The target is a Clan AA aspartic protease from a Candidatus Bathyarchaeota archaeon.

Target sequence: MVVRVKILVETDKGKNIESSAILNSGYESDVCEIALPRKVAKKIGILLKKGVMENYGTAGPSIRVKRIPNAVRVYLVTEDRKVGPVTADAIILGSDEILLNDKLIDEFGVVLEKVGEGLWRFKDDPVSTIRKSVKAQKW

Starting antibody Fv, numbered sequentially along each chain: VH: EVQLVESGGGLVQPGGSLRLSCAASGFPVGLYDIHWVRQAPGKGLEWVAYIRLDLGLTSYADSVKGRFTISADTSKNTAYLQMNSLRAEDTAVYYCAREEKEEGNHLGMAYWGQGTLVTVSS VL: DIQMTQSPSSLSASVGDRVTITCRASQSILSILAWYQQKPGKAPKLLIYSASRLQSGVPSRFSGSRSGTDFTLTISSLQPEDFATYYCQQYLSTPYTFGQGTKVEIK

A model of the two together, with the target as the first chain:
Amino acid sequence: MVVRVKILVETDKGKNIESSAILNSGYESDVCEIALPRKVAKKIGILLKKGVMENYGTAGPSIRVKRIPNAVRVYLVTEDRKVGPVTADAIILGSDEILLNDKLIDEFGVVLEKVGEGLWRFKDDPVSTIRKSVKAQKW
Amino acid sequence: EVQLVESGGGLVQPGGSLRLSCAASGFPVGLYDIHWVRQAPGKGLEWVAYIRLDLGLTSYADSVKGRFTISADTSKNTAYLQMNSLRAEDTAVYYCAREEKEEGNHLGMAYWGQGTLVTVSS
Amino acid sequence: DIQMTQSPSSLSASVGDRVTITCRASQSILSILAWYQQKPGKAPKLLIYSASRLQSGVPSRFSGSRSGTDFTLTISSLQPEDFATYYCQQYLSTPYTFGQGTKVEIK
Repeated sequence: MVVRVKILVETDKGKNIESSAILNSGYESDVCEIALPRKVAKKIGILLKKGVMENYGTAGPSIRVKRIPNAVRVYLVTEDRKVGPVTADAIILGSDEILLNDKLIDEFGVVLEKVGEGLWRFKDDPVSTIRKSVKAQKW
Repeated sequence: EVQLVESGGGLVQPGGSLRLSCAASGFPVGLYDIHWVRQAPGKGLEWVAYIRLDLGLTSYADSVKGRFTISADTSKNTAYLQMNSLRAEDTAVYYCAREEKEEGNHLGMAYWGQGTLVTVSS
Repeated sequence: DIQMTQSPSSLSASVGDRVTITCRASQSILSILAWYQQKPGKAPKLLIYSASRLQSGVPSRFSGSRSGTDFTLTISSLQPEDFATYYCQQYLSTPYTFGQGTKVEIK
């Protein structure tokens, strides 16, 4: 099991989309970064934007992906909070879920408690508060 | 003490232009979400636009897109609403408002000015 | 766009009455909803955020609750100073939308 949260992704053009996203602490980069399915990138109007082709490391072989700098603003939304926005670079992947990298997780003030059980909290939650993963939304 | 003071309202003919100001004190205008909300006489509240200057973020209601521009000047600690191609239905009291946040969490519009009246009439 | 449908449009009540005002969102907004009070000739005042959290300085007779996409503002014992129009607002996503308002008149 992994930790999934609800996010809102917005662009400069006012396009937005609501989705679950995987909080992937093993997804490392120098900057706040979001991995978007191709369908999501198309729906919010960034699929054809200029970017830089880069090698993206995975647990398996490296792949060539397009990075779009400062592509989106990301909010983390929960039943009781709307946190953000945080500006993120976008990577467009052939996968079907949105992923948030380690820097973006940290910027939202998220603490992963028991990843295998889908448990997490905000850094400033009361110690008795534990939050749960949301249902996956696939694209 | 957080304060917002609107100015620049008045009577203008249809098709005309007007610039509203929202002078902020007690906080740096560029680090907070500043909204414009309007209220036509005898009607409810309508959100118009917001700016978060430090993040380069603006957004507009569909009813004003392409006609209104929100901006801010940190040297004067003031936000602006440039209103062009004004129509009779733009007649309203215009409020500026600042969101409150707690650890990045949005808590709604906690601070409001007193409003400035814009009348669009021949 | 998220539509906020507020009811009733107006009501009359006596000092000391329990008053409830409802607001329904056209789609899920979680609890990302605020309630505002507006008196004639004045700017709106934030009462409630996150559907149920009381803003600082707001009397404890005001409360908010949520059931799905239905939200309720309650005044447990109406006071003379509570004569006003009340608005709900979703602030989850733009355009941020208000309900049509509920005018509370004191008999």

All structures and binding outcomes here are computed predictions, not measurements.

## Step 1: VH G104M

VH G104, in CDR-H3, forms a backbone-to-backbone hydrogen bond with target G84. Under G104M, the interface is predicted to become stronger, and this variant becomes the template.

M104 keeps that bond and lies against target V83, G84, V86 and F108, while VH E103 loses its contact with target D124. The long, flexible methionine probably covers a hydrophobic patch that glycine leaves bare.

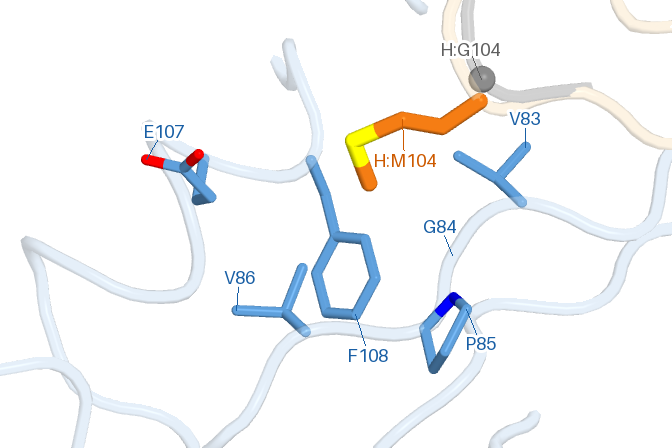
VH G104M beside target V83, G84, V86 and F108, with the old side chain gray, the new one orange and target residues blue. Only one of the repeated predictions is pictured each time, with dashes for its possible hydrogen bonds; the text follows the consensus of the predictions, so the two can differ.

## Step 2: VH N105V, VL R53T, VL S93T

VH N105 rests against target R81 and hydrogen-bonds to the backbone of target K82. VL R53 has no lasting contact, and VL S93 grazes target L8 and K82. Set against the template, the variant is about equal in predicted binding, and the template stays.

V105 still meets R81 but cannot make the side-chain hydrogen bond. T53 makes no steady contact, while T93 and VL L92 settle against target L8. These changes may be minor or may offset one another.

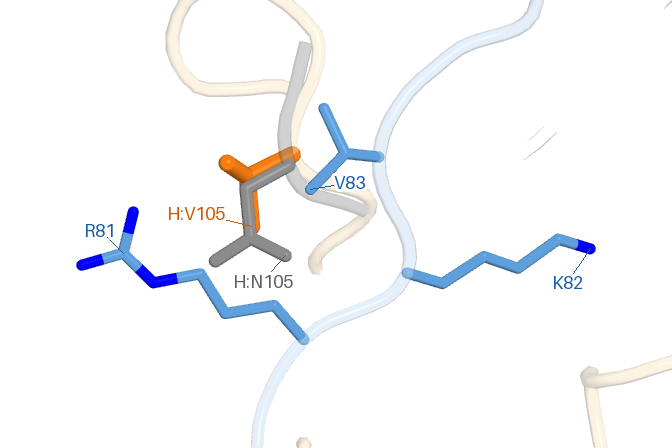
VH N105V with target R81, K82 and V83.

## Step 3: VH Y50D, VH N105P, VL L92I

VH Y50 brushes target E10 and Y75, and VH N105 contacts target R81 and K82. VL L92 lies against target V77 and hydrogen-bonds through its backbone to K82. The predicted effect on binding is a large reduction, so the mutations are dropped.

The variant cannot be placed on the target with confidence, leaving no contacts to interpret. Aspartate might repel E10, and proline or a β-branched isoleucine might distort the loops holding K82, but no single cause is isolated.

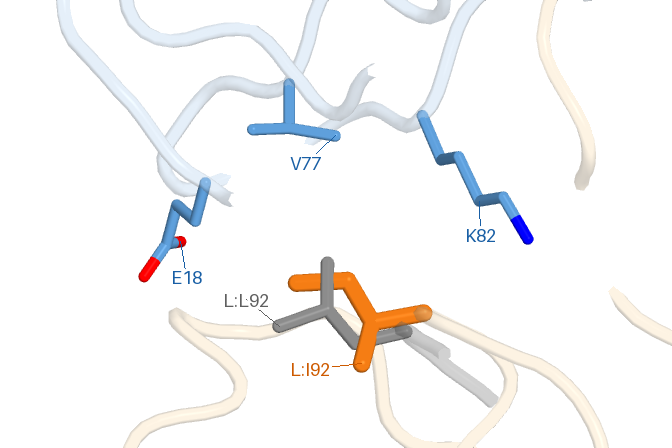
VL L92I with target E18, V77 and K82.

## Step 4: VH D33E

VH D33, in CDR-H1, has no steady contact with the target. Under D33E, the interface is expected to become neither stronger nor weaker, and the template is unchanged.

E33 just reaches target Y75, and the backbone of VH L55 loses its hydrogen bond to target R73. Lengthening the acid seems to add too little contact to matter.

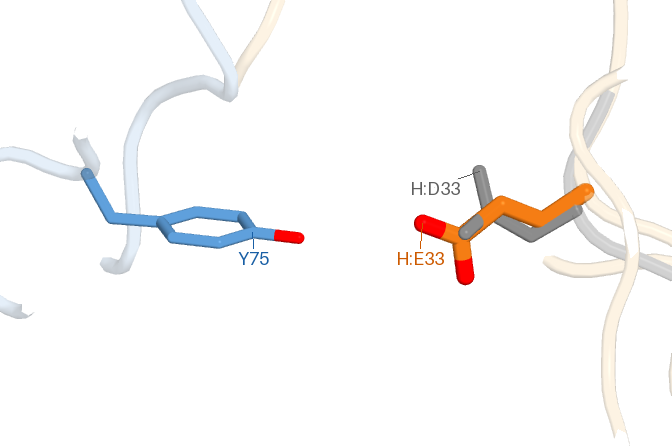
VH D33E with target Y75.

## Step 5: VH Y50E, VH M104I, VL S93L

VH Y50 lightly touches target E10 and Y75, VH M104 covers the patch around target V86 and F108, and VL S93 skims target L8 and K82. Compared with the template, the variant's predicted binding is far inferior, and it is discarded.

I104 keeps target V83 and G84 but no longer reaches V86 or F108. E50 has no stable contact, L93 meets L8, and the bond from VH L55 to target R73 disappears. Isoleucine's shorter reach and an acid near E10 are both plausible costs, which this step cannot separate.

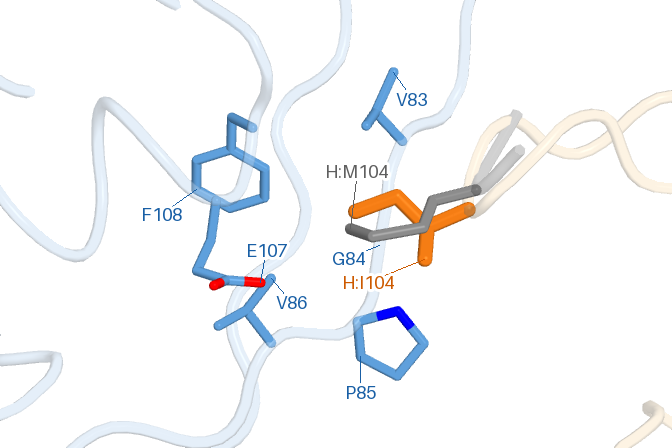
VH M104I with target V83, G84, V86 and F108.

## Step 6: VH E103P, VL S31D, VL S93I

VH E103 has no regular partner in the template. VL S31 hydrogen-bonds to the backbone of target E79 through both its backbone and side chain, and VL S93 sits at the fringe of target L8 and K82. The computed effect on binding is a large reduction, and the template stands.

D31 keeps the backbone bond but puts a negative charge beside E79. I93 touches target N16, and P103 has no steady contact. VH M104 leaves target V83 and G84, hydrogen bond included, for target G109 and F122. Charge repulsion and a CDR-H3 reshaped by proline could both contribute.

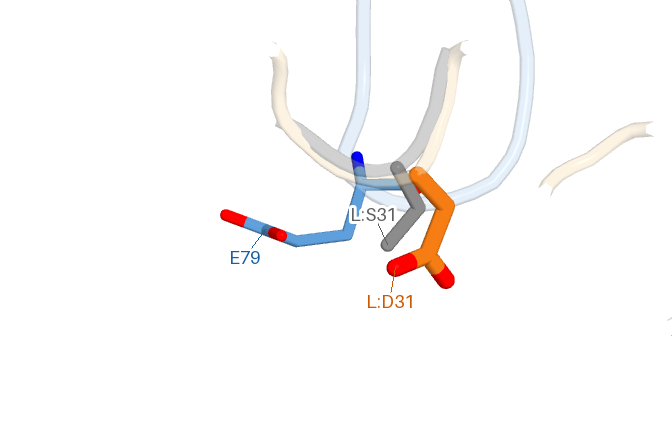
VL S31D with target E79.

## Step 7: VH N105Y, VL I32V, VL L92A

VH N105 and VL I32 both contact target R81 and K82, while VL L92 touches target V77 and bonds to K82. Under these mutations, the modelled interface becomes much weaker, and none is kept.

No reliable bound arrangement emerges. Trimming both VL side chains may remove support around K82, and tyrosine adds bulk nearby, but their separate effects are unknown.

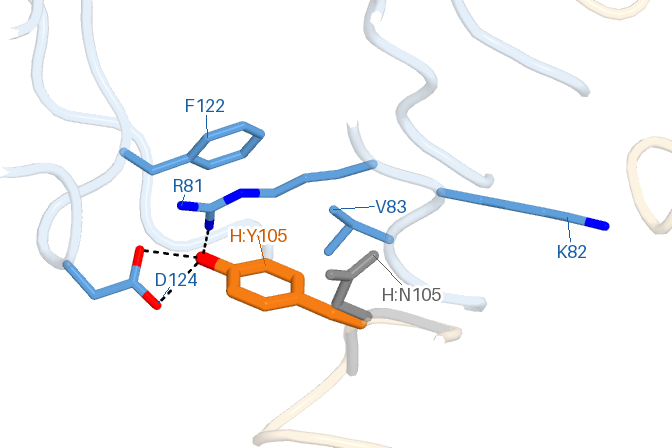
VH N105Y with target R81, K82, V83, F122 and D124.

## Step 8: VH N105V

VH N105, which leans on target R81 and bonds to the backbone of target K82, now changes alone. Set against the template, the variant is indistinguishable in predicted binding, so the template stays.

V105 retains the R81 contact and loses the bond. That bond seems dispensable, perhaps because valine suits the aliphatic stem of the arginine well enough to compensate.

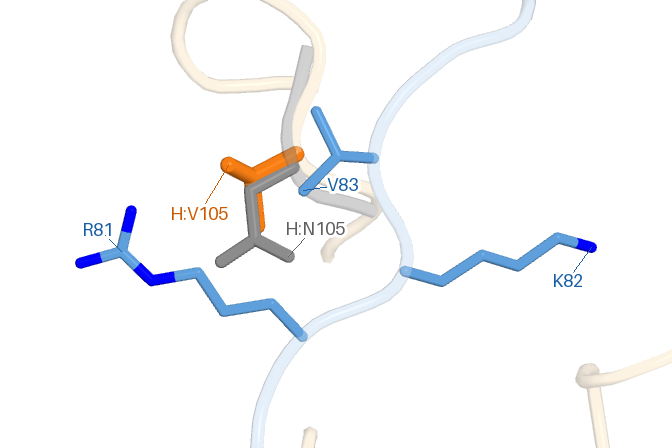
VH N105V with target R81, K82 and V83.

## Step 9: VH P28D, VH N105V, VH A110G

VH P28 in CDR-H1 and VH A110 in CDR-H3 make no sustained contact, while VH N105 meets target R81 and K82. The predicted effect on binding is an improvement, and all three mutations enter the template.

V105 rests on R81, D28 and G110 still lack steady partners, and VL S50 loses its bond to the backbone of target D80. The contacts do not explain the gain. Since N105V alone is neutral, P28D, A110G or the combination may act indirectly, through loop shape.

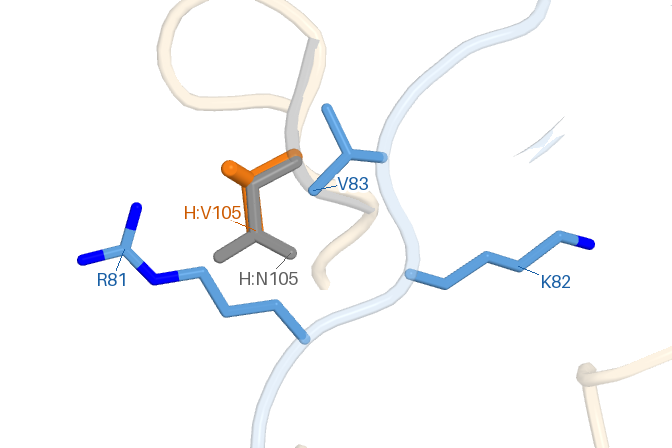
VH N105V with target R81, K82 and V83.

## Step 10: VH L57Q, VL L30N, VL T94H

VH L57 lies against target R73 and P85, and VL L30 against target V77, T78 and E79. The backbone of VL T94 hydrogen-bonds to target N16. Under these mutations, the interface is predicted to become stronger, and the variant becomes the template.

Q57 and H94 both hydrogen-bond to target E10, while keeping R73 and N16 respectively. N30 gives up V77 but stays against T78 and E79 and bonds to the T78 backbone. Supplying donors to an acid and an exposed backbone probably helps, though the credit belongs to the set.

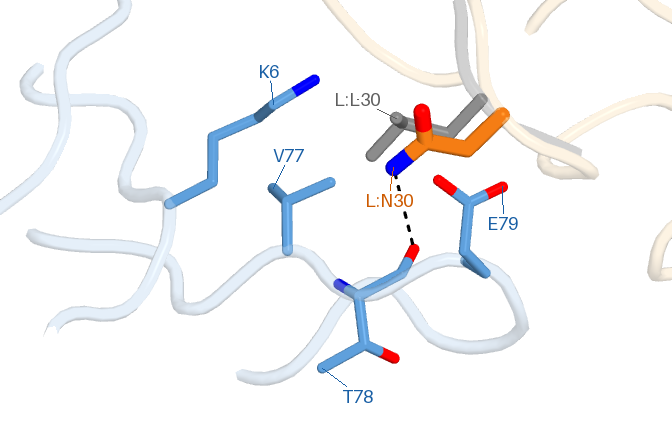
VL L30N with target K6, V77, T78 and E79.

## Step 11: VH V105Y, VH H106R, VL N30W

VH V105 touches target R81, VH H106 bonds to the backbone of target K82 and G84, and VL N30 bonds to that of target T78. Against the template, the variant's predicted binding is inferior, and it is set aside.

Y105 adds a bond to the backbone of target D80, and R106 preserves the histidine's contacts. W30 spreads over target K6, V77, T78 and E79 but loses the T78 bond. That loss, crowding, or a positive charge near K82 may outweigh the added contact.

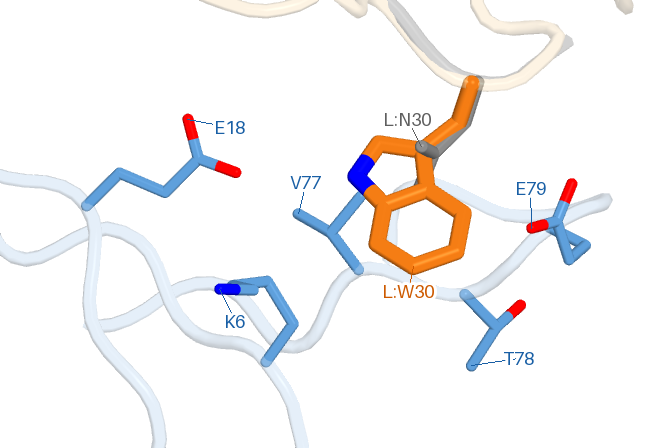
VL N30W with target K6, V77, T78 and E79.

## Step 12: VH Y50W, VL I32F, VL Y96V

In this template, VH Y50 hydrogen-bonds to target E10. VL I32 sits against target R81 and K82, and VL Y96 hydrogen-bonds to K82. The expected effect on binding is a large reduction, so the template is retained.

The prediction gives no dependable placement of the Fv. Both tyrosine hydroxyls are gone and phenylalanine may crowd the target loop, so any of the mutations could be responsible.

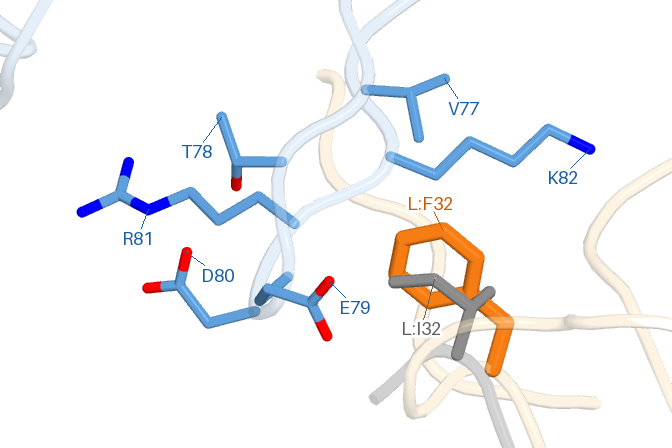
VL I32F with target residues V77 through K82.

## Step 13: VL Y91W

VL Y91, in CDR-L3, contacts the target only through a backbone hydrogen bond to K82. Under Y91W, the interface is predicted to become much weaker, and tyrosine stays.

W91 keeps the bond, and VH H106 and VL H94 even gain contacts with target Y75 and G14 respectively. The contacts do not account for the loss. The side chain may instead support the binder's own loops.

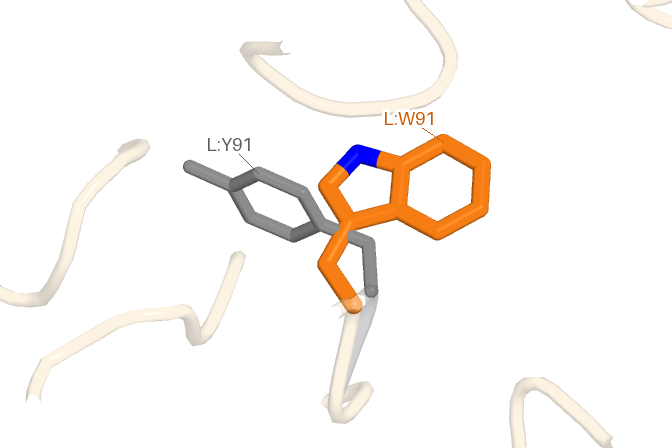
VL Y91W, with no target residue close enough to be drawn.

## Step 14: VH T58K, VH V105D, VL H94T

VH T58 grazes target D12, VH V105 rests on target R81, and VL H94 bonds to target E10 and N16. Set against the template, the variant is inferior in computed binding and is not carried forward.

K58 only brushes target D12 and G14, and D105 forms a salt bridge with R81. T94 bonds to N16 but not to E10. Losing that bond may cost more than the salt bridge returns, although neither change is tested alone.

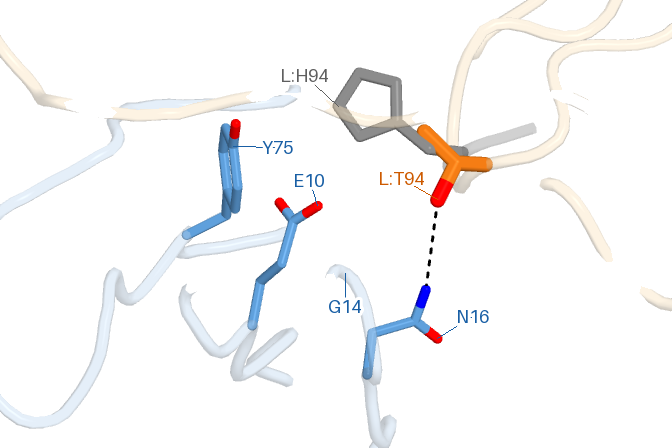
VL H94T with target E10, G14, N16 and Y75.

## Step 15: VL Y91V

VL Y91, whose backbone bonds to target K82, changes to a smaller residue. The predicted effect on binding is a large reduction, and the template stays.

V91 keeps the bond, so again the contacts offer no explanation. With both larger and smaller replacements faring badly, tyrosine probably has a specific fit within the Fv.

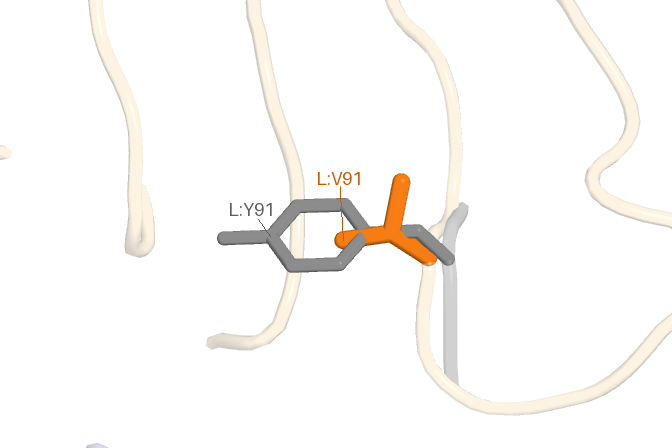
VL Y91V, with no target residue near enough to be shown.

## The final design

The best design overall is the template from step 10. It carries VH P28D, L57Q, G104M, N105V and A110G, with VL L30N and T94H. Its predicted binding is far better than the start's, and its interface is modelled with confidence.

Final sequence: VH: EVQLVESGGGLVQPGGSLRLSCAASGFDVGLYDIHWVRQAPGKGLEWVAYIRLDLGQTSYADSVKGRFTISADTSKNTAYLQMNSLRAEDTAVYYCAREEKEEMVHLGMGYWGQGTLVTVSS VL: DIQMTQSPSSLSASVGDRVTITCRASQSINSILAWYQQKPGKAPKLLIYSASRLQSGVPSRFSGSRSGTDFTLTISSLQPEDFATYYCQQYLSHPYTFGQGTKVEIK

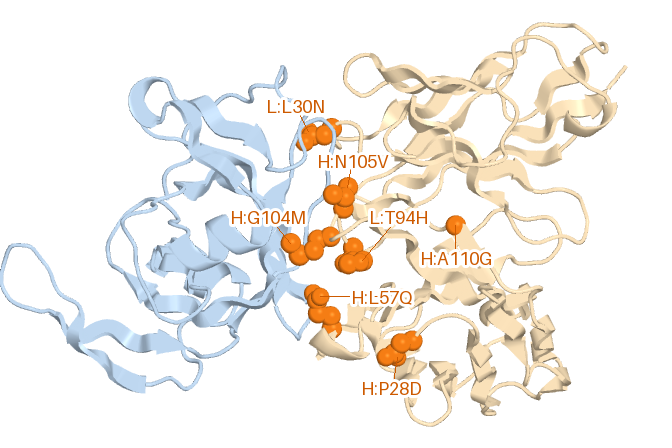
The whole final complex, with the target pale blue, the binder pale orange and side chains that differ from the start as orange spheres.

## What this target wants

The predictions favor a binder that grips the target loop from T78 to G84, largely by hydrogen bonds involving backbone. Target K82 is central, held by VH H106 and VL I32, Y91, L92 and Y96. Small polar residues at VL 30 and 31 suit target T78 and E79, and VL R66 pairs with E79.

The clearest single predicted gain is a long, flexible hydrophobic side chain at VH 104 that reaches target V86 and F108. Target E10 appears to favor hydrogen-bond donors, here VH Y50, VH Q57 and VL H94. VH 105 accepts asparagine or valine against target R81.

The predictions argue most directly against replacing VL Y91 with tryptophan or valine. On weaker evidence from combined mutations, they also disfavor acids at VH 50 or VL 31, proline at VH 103 or 105, isoleucine at VH 104, and resizing VL I32, L92 or Y96.